# Reshaping a nanobody's interface with an archaeal peptidase A2 protein

The target, an archaeal peptidase A2 domain-containing protein: MGRIYRAVEISGNGGKEIAVAIVDTGADKTVISQTLANKIKTEMYGTFYAVCASQTMLKGRYADVVITEIRSKKQTKMPVGVSDVPFDTDDIDDDGIDVILEKNLKFNK

The starting nanobody: QLQLVESGGGLVQAGGSMRLSCAASRNVIDVLVGWHRQAPGKQRELVAKIFVNKIKYADSVKGRFTISRDNTKNTVYLQMNSLKVEDTAVYYCAADDSYDGKNYWGQGTQVTVSS

Predicted complex (target, then binder):
């Protein structure tokens, strides 16, 4: 049974990037990789803690981003965690995945 | 619903090149599209897949095959170089659309590599 993948655009303070996301039924928070956060030049704040479906504890900072779902073009502005460790990912490619989306994330216009 | 039509197969000598095309009925940037192949007497195997900017190849074709997508034509290509006799198979285009949870398959195109 494969994972649910999405194409999203993540927009930060100094850029935007199209990324592959996994919808994680065990995640209560949306997380992006440090690599992606660096590419979009987000400002980081606070302290972020979460556990993802792999049971890996993630620690890092928060960032405010705009997430655009590529299929619908709908957007949401929200805080996301920025992980300071690599995500465990499915074998979608050799480079891995940069976004974990919480289940039932709603997008607005 | 998503329709896939393969083209470009045929007969080629070992060491040669061939490009397969998979024409999709709509844009597939956010659909996992892959090429699979099935040689006589063998199980169908993944050759290459593409999703957004992420690409993966089977080890047996790395460095020889290239998958690409032209979003203006809704078409996914498989460029096959340095072909070997063991590349002989029916090649299928397949798509996995995670929005509807369905798999879509084309009817296949025969590739035959002669020595």
């Amino acid at each position: 049974m494969g994972r649910i993948y999405r194409a999203v655009e993540i927009s930060g303070n100094g850029g935007k990037e199209i990324a592959v996301a996994i919808v994680d039924t065990g995640a209560d928070k949306t997380v992006i990789s440090q690599t992606l956060a660096n590419k979009i030049k987000t400002e980081m704040y606070g302290t972020f803690y979460a556990v993802c479906a792999s049971q890996t504890m993630l620690k890092g900072r928060y960032a405010d981003v705009v997430i655009t779902e590529i299929r619908s073009k709908k957007q949401t502005k929200m805080p996301v965690g920025v992980s300071d460790v690599p995500f465990d990912t499915d074998d979608i490619d050799d480079d891995g995945i940069d976004v974990i989306l919480e289940k039932n994330l709603k997008f607005n216009k | 619903q998503l329709q896939l039509v393969e083209s470009g197969g045929g007969l080629v000598q070992a060491g040669g090149s061939m490009r397969l095309s998979c024409a999709a009925s709509r844009n597939v940037i956010d659909v996992l599209v892959g090429w699979h192949r099935q040689a006589p007497g063998k199980q169908r195997e993944l050759v290459a897949k593409i999703f957004v900017n992420k690409i993966k190849y089977a080890d047996s074709v790395k460095g020889r095959f290239t998958i690409s997508r032209d979003n203006t034509k809704n078409t996914v290509y498989l460029q096959m170089n340095s072909l070997k006799v063991e590349d002989t198979a029916v090649y299928y285009c397949a798509a996995d659309d995670s929005y509807d949870g369905k798999n879509y398959w084309g009817q296949g195109t025969q590739v035959t590599v002669s020595s």

The site has three parts. Target Tyr5, Arg6, Ala7, Ile18 and Val20 form a largely nonpolar strand surface. Nearby lie the charged target residues Glu69 and Arg71, and an aspartate-rich loop surrounding target Ile92.

Numbering runs sequentially along each chain, with no antibody scheme, and residues are the nanobody's unless marked as the target's. All structures and outcomes here are computed predictions, untested by experiment. Each step applies replacements to the working design, the best so far, and they carry forward only if the result ranks higher.

## CDR2, CDR3 and the target's charges

Problem: What do I55K and Y99F do to the starting design?

Solution: It ranks lower. Phe99 still rests against target Arg6, Glu69 and Arg71, but without a hydroxyl it loses the hydrogen bond to Glu69. Lys55 gains a backbone hydrogen bond with target Asp93, while Lys54 switches its salt bridge from target Asp93 to Asp98.

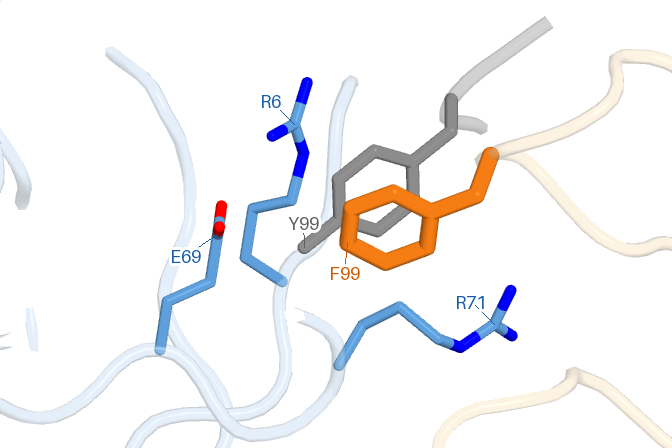
Y99F beside target Arg6, Glu69 and Arg71, with the old side chain gray, the new one orange and target residues blue. Only one of the repeated predictions is pictured each time, with dashes for its possible hydrogen bonds; the description keeps to bonds found in a majority of the models.

Problem: How do K54Y and D97V fare?

Solution: They rank far lower, and no reliable binding arrangement is predicted. Lys54 had paired with target Asp93, and Asp97 with target Arg71. Removing both charges plausibly loosens two parts of the interface at once.

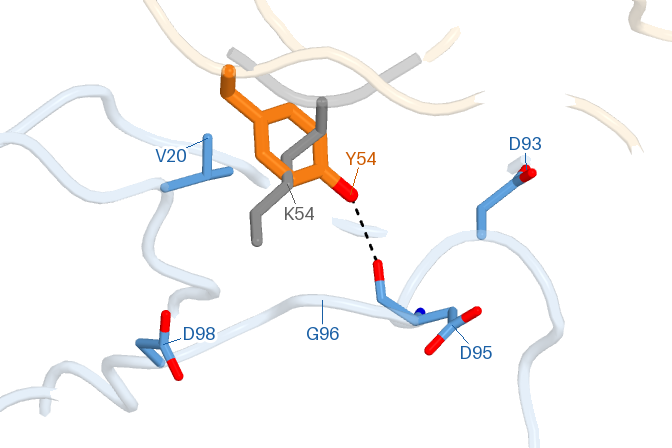
K54Y with target Val20, Asp93 and Asp98.

Problem: What follows from K56R with Y99I?

Solution: The design ranks lower. Arg56 stays positive but loses the salt bridge to target Asp94. Ile99, lacking both ring and hydroxyl, keeps target Arg71 and lets go of Arg6 and Glu69.

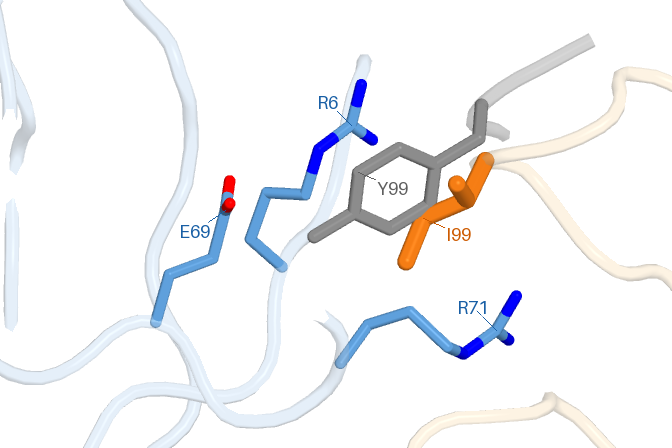
Y99I with target Arg6, Glu69 and Arg71.

Problem: Where do S98G and Y99H land?

Solution: They rank below the working design. Glycine gives up serine's hydrogen bonds to target Arg6 and the Tyr5 backbone. His99 hydrogen-bonds to target Glu69 and Arg71 but no longer packs against Glu69, and Lys54 loses its bridge to target Asp93.

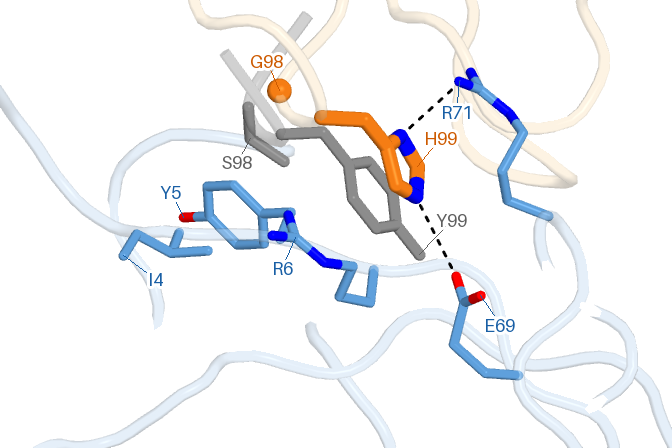
S98G and Y99H with target Tyr5, Arg6, Glu69 and Arg71.

## Around target Ile92

Problem: What happens with K49G and F51W?

Solution: This pair ranks lower. Gly49 loses lysine's light touch on target Asp91 and Ile92. The larger Trp51 keeps target Tyr5 and Val20 but trades Arg6 for Ile92. Ser98 and Lys54 each lose a polar contact, so the nanobody may sit differently.

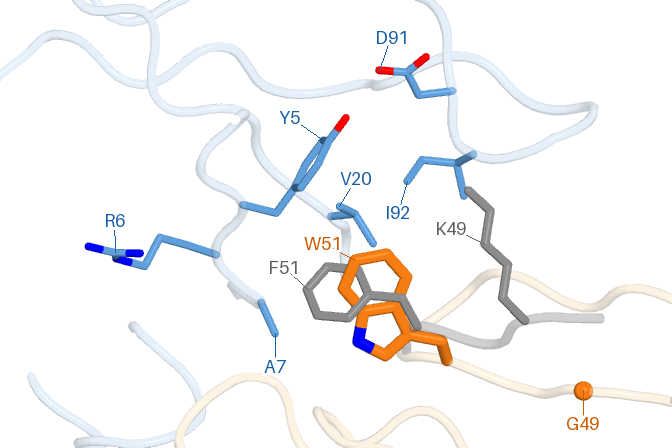
K49G and F51W with target Tyr5, Arg6, Val20, Asp91 and Ile92.

Problem: How does I29L combine with I55K?

Solution: The combination ranks higher and becomes the working design. Leu29 only grazes target Ile70, as isoleucine did, and Lys55 brushes the acidic loop. The gains lie elsewhere: Lys49 and Lys56 settle against target Ile92, and Lys54 bridges to target Asp98. Extra positive charge may suit this loop, which would point to Y99F as the first step's liability, though neither replacement is tested alone.

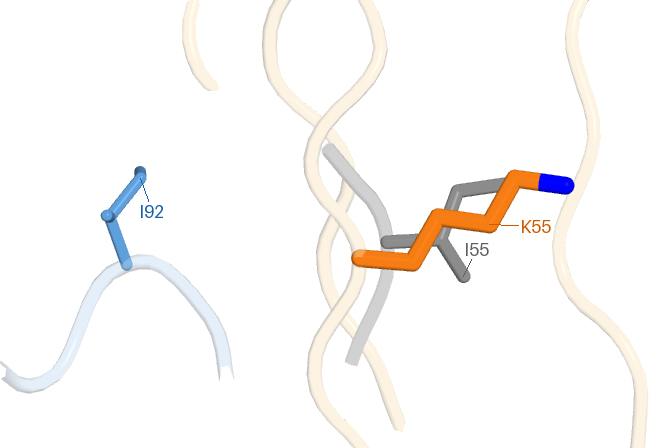
I55K with target Ile92.

Problem: What about L29R and L32I?

Solution: The result ranks lower. Arg29 exchanges a faint contact with target Ile70 for one with Ile18, and Ile32 adds target Tyr5 while keeping Ile92. Losing Lys56's packing against target Asp93 and Ser98's hydrogen bond to target Arg6 may outweigh that gain.

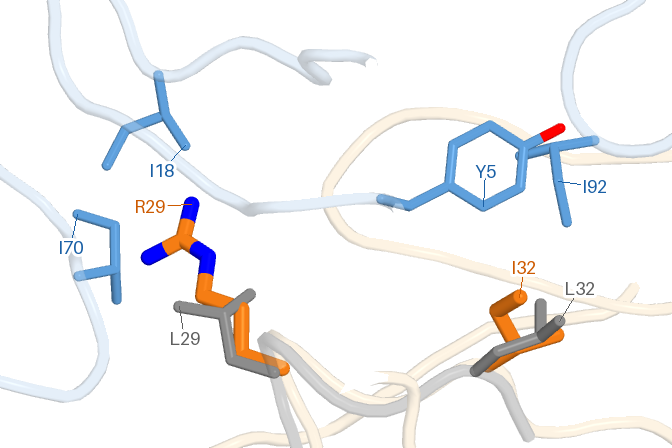
L29R and L32I with target Tyr5, Ile18, Ile70 and Ile92.

## The strand surface and neighboring loops

Problem: What comes of K49Y plus Y99E?

Solution: The design ranks far lower, with no dependable placement on the target. Lys49 had hydrogen-bonded to the target's Asp91 backbone and leaned on Ile92, while Tyr99 spanned target Arg6, Glu69 and Arg71. Removing a positive charge by the acidic loop and adding a negative one near target Glu69 could both hurt.

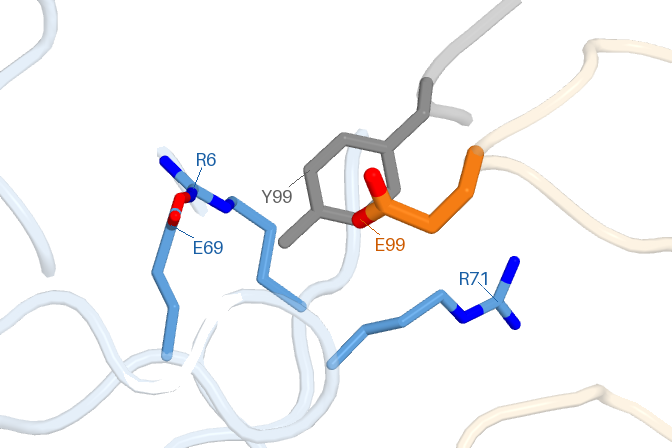
Y99E with target Arg6, Glu69 and Arg71.

Problem: How do R26Q and S98D compare with the working design?

Solution: They rank lower, although Gln26 removes a like charge near target Arg71. Asp98 keeps the hydrogen bond to the target's Tyr5 backbone and reaches Ile4, but drops the bond to Arg6. Lys49 and Phe51 also lose contacts with the acidic loop.

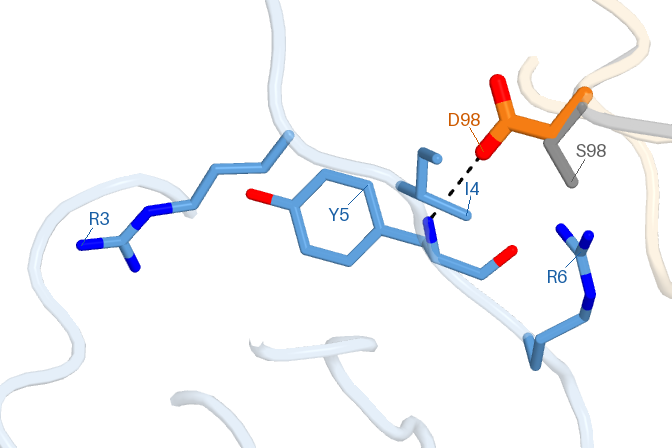
S98D with target Ile4, Tyr5 and Arg6.

Problem: What does F51M do alone?

Solution: It ranks higher and is carried forward. Methionine covers target Tyr5, Arg6, Val20 and Ile92, just as phenylalanine did. Lys55 gains a backbone hydrogen bond to target Asp93, and Ser98 packs against target Ile4 and Tyr5 while losing its bond to Arg6. A slimmer, flexible side chain may let the surrounding loops seat better than a rigid ring does.

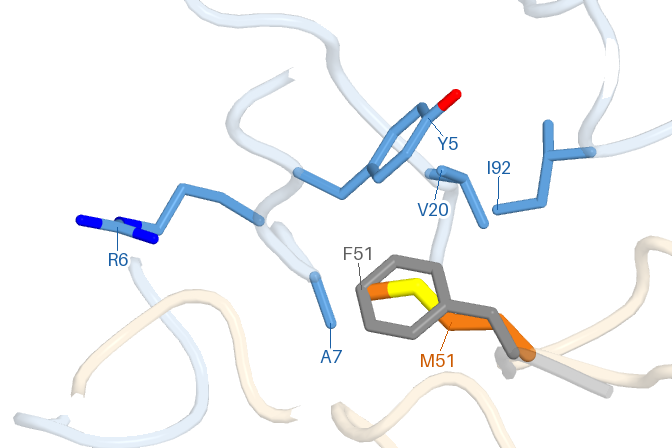
F51M with target Tyr5, Arg6, Val20 and Ile92.

## CDR3 between target Ile4 and Arg71

Problem: What is the effect of D97E with Y99D?

Solution: The pair ranks lower. Glu97 preserves the salt bridge to target Arg71 and Asp99 adds another, but tyrosine's broad packing and its hydrogen bond to target Glu69 disappear. An extra charge pair seems a poor substitute for the ring.

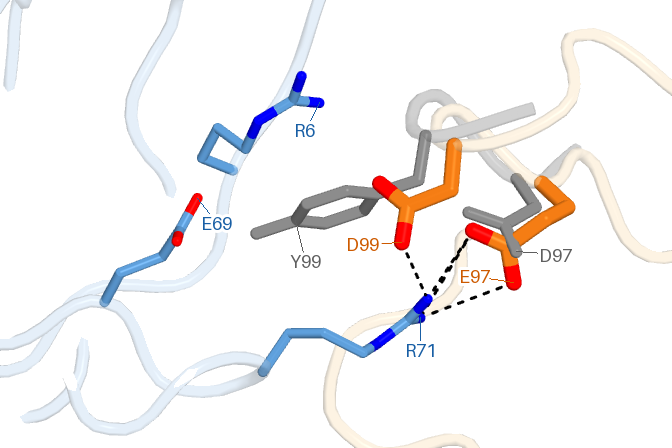
D97E and Y99D with target Arg6, Glu69 and Arg71.

Problem: How does S98H fare?

Solution: It ranks about the same, so Ser98 stays. Histidine keeps serine's contacts with target Ile4 and Tyr5 and adds a backbone hydrogen bond to Arg6, while Lys49 slips off target Ile92.

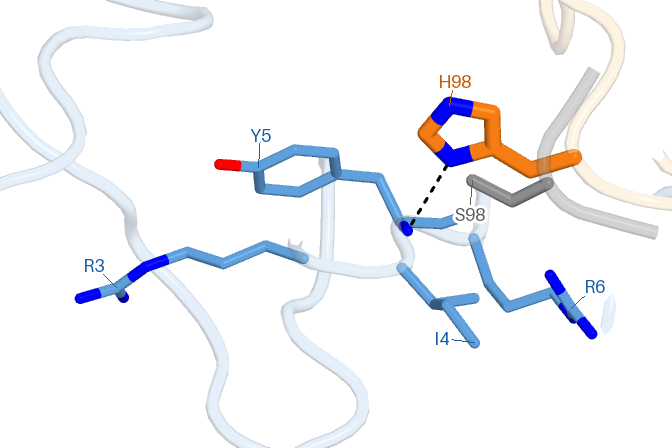
S98H with target Ile4, Tyr5 and Arg6.

Problem: What do D97G and Y99A bring?

Solution: The design ranks lower. Neither small residue holds a lasting contact, so Asp97's salt bridge to target Arg71 goes, along with all of Tyr99's interactions. Asp30 and Ser98 lose packing too.

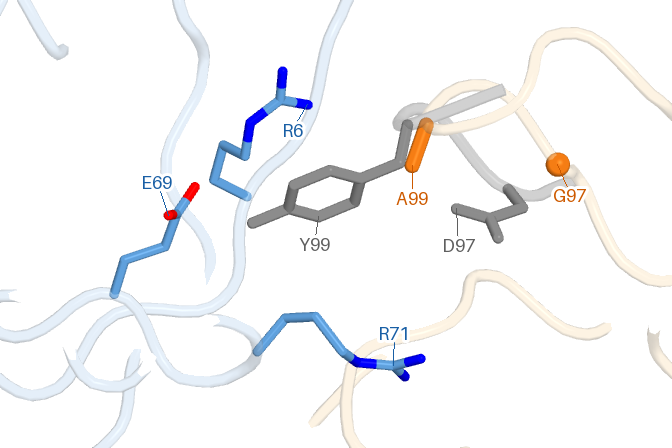
D97G and Y99A with target Arg6, Glu69 and Arg71.

Problem: Where does S98F with D100E land?

Solution: It ranks higher, and both replacements join the working design. Phe98 lies against target Ile4 and Tyr5, exchanging serine's hydrogen bond to Tyr5 for a backbone bond to Arg6. Glu100 just reaches target Arg71, where aspartate had no stable contact. Tyr99 gains target Ser72 and Asp30 shifts its packing from target Arg71 to Ile70, while Lys49 and Val52 lose some packing. Neither replacement can take sole credit.

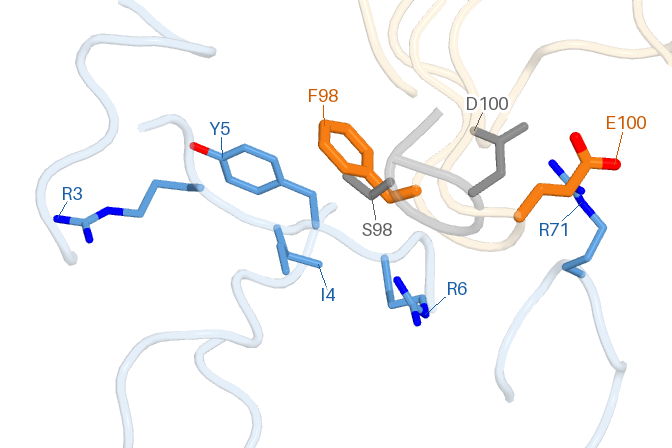
S98F and D100E with target Ile4, Tyr5, Arg6 and Arg71.

Problem: What changes with F98Y?

Solution: The ranking is essentially level, and Phe98 remains. Tyrosine packs against the same target Ile4 and Tyr5 but lacks the backbone hydrogen bond to Arg6. Together with S98H, this suggests that the bond counts for little.

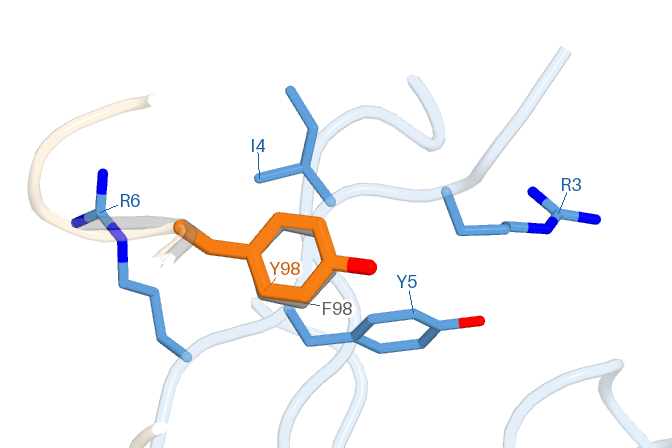
F98Y with target Ile4, Tyr5 and Arg6.

## CDR2 over target Ile18 and Val20

Problem: What results from V52T and Y57H?

Solution: They rank lower. Thr52 keeps target Ile18 and Val20 and adds Ala7, but brings a hydroxyl to a nonpolar patch. His57 skims target Asp94 as tyrosine did, while Lys56 loses its salt bridge there. Either effect could explain the drop.

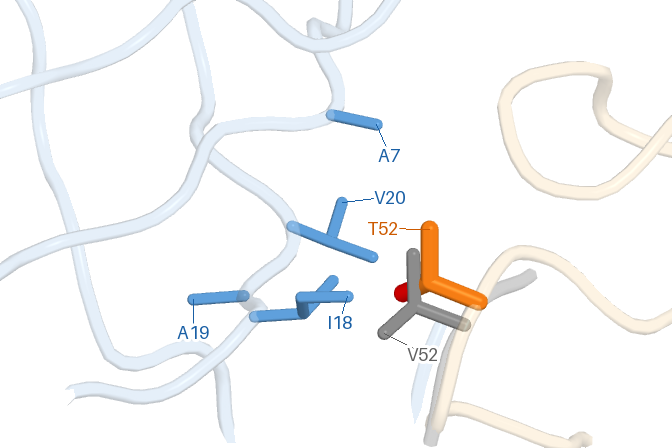
V52T with target Ala7, Ile18 and Val20.

## The whole interface

The best design overall carries I29L, F51M, I55K, S98F and D100E. It ranks far higher than the start, and its interface is predicted with confidence.

Its sequence: QLQLVESGGGLVQAGGSMRLSCAASRNVLDVLVGWHRQAPGKQRELVAKIMVNKKKYADSVKGRFTISRDNTKNTVYLQMNSLKVEDTAVYYCAADDFYEGKNYWGQGTQVTVSS

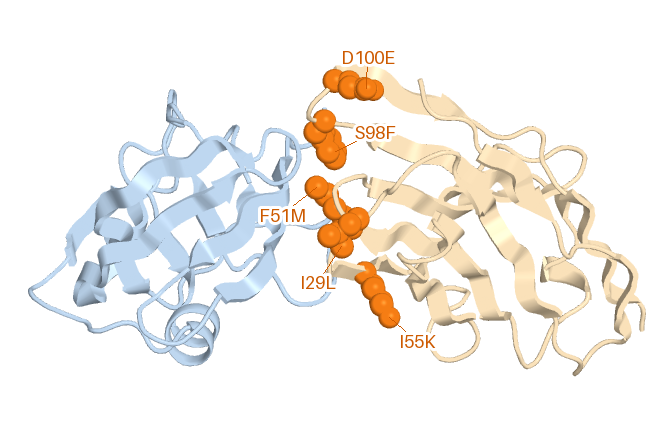
The final complex, with the target pale blue, the nanobody pale orange and side chains that differ from the start as orange spheres.

Along the target's acidic loop, the predictions favor positive side chains. Lys54 pairs with target Asp98, Lys56 and framework Lys62 pair with target Asp94, and Lys49 and Lys55 add hydrogen bonds. Target Arg71 calls for the opposite charge, supplied by Asp30 and Asp97.

On the strand surface, they favor nonpolar residues: flexible methionine at 51, the one gain traced to a single replacement, and valine at 52. Position 98 accommodates rings against target Ile4 and Tyr5. Position 99 appears best left as tyrosine, which finally packs against target Glu69, Arg71 and Ser72. Every design replacing it ranks lower, though always with a second replacement present.

The predictions argue against stripping CDR3 of its contacting side chains or putting an acid at 99. The steepest falls come from replacing a CDR2 lysine with tyrosine while also giving up Asp97 or Tyr99, so the favored binder holds both charged regions of the target at once.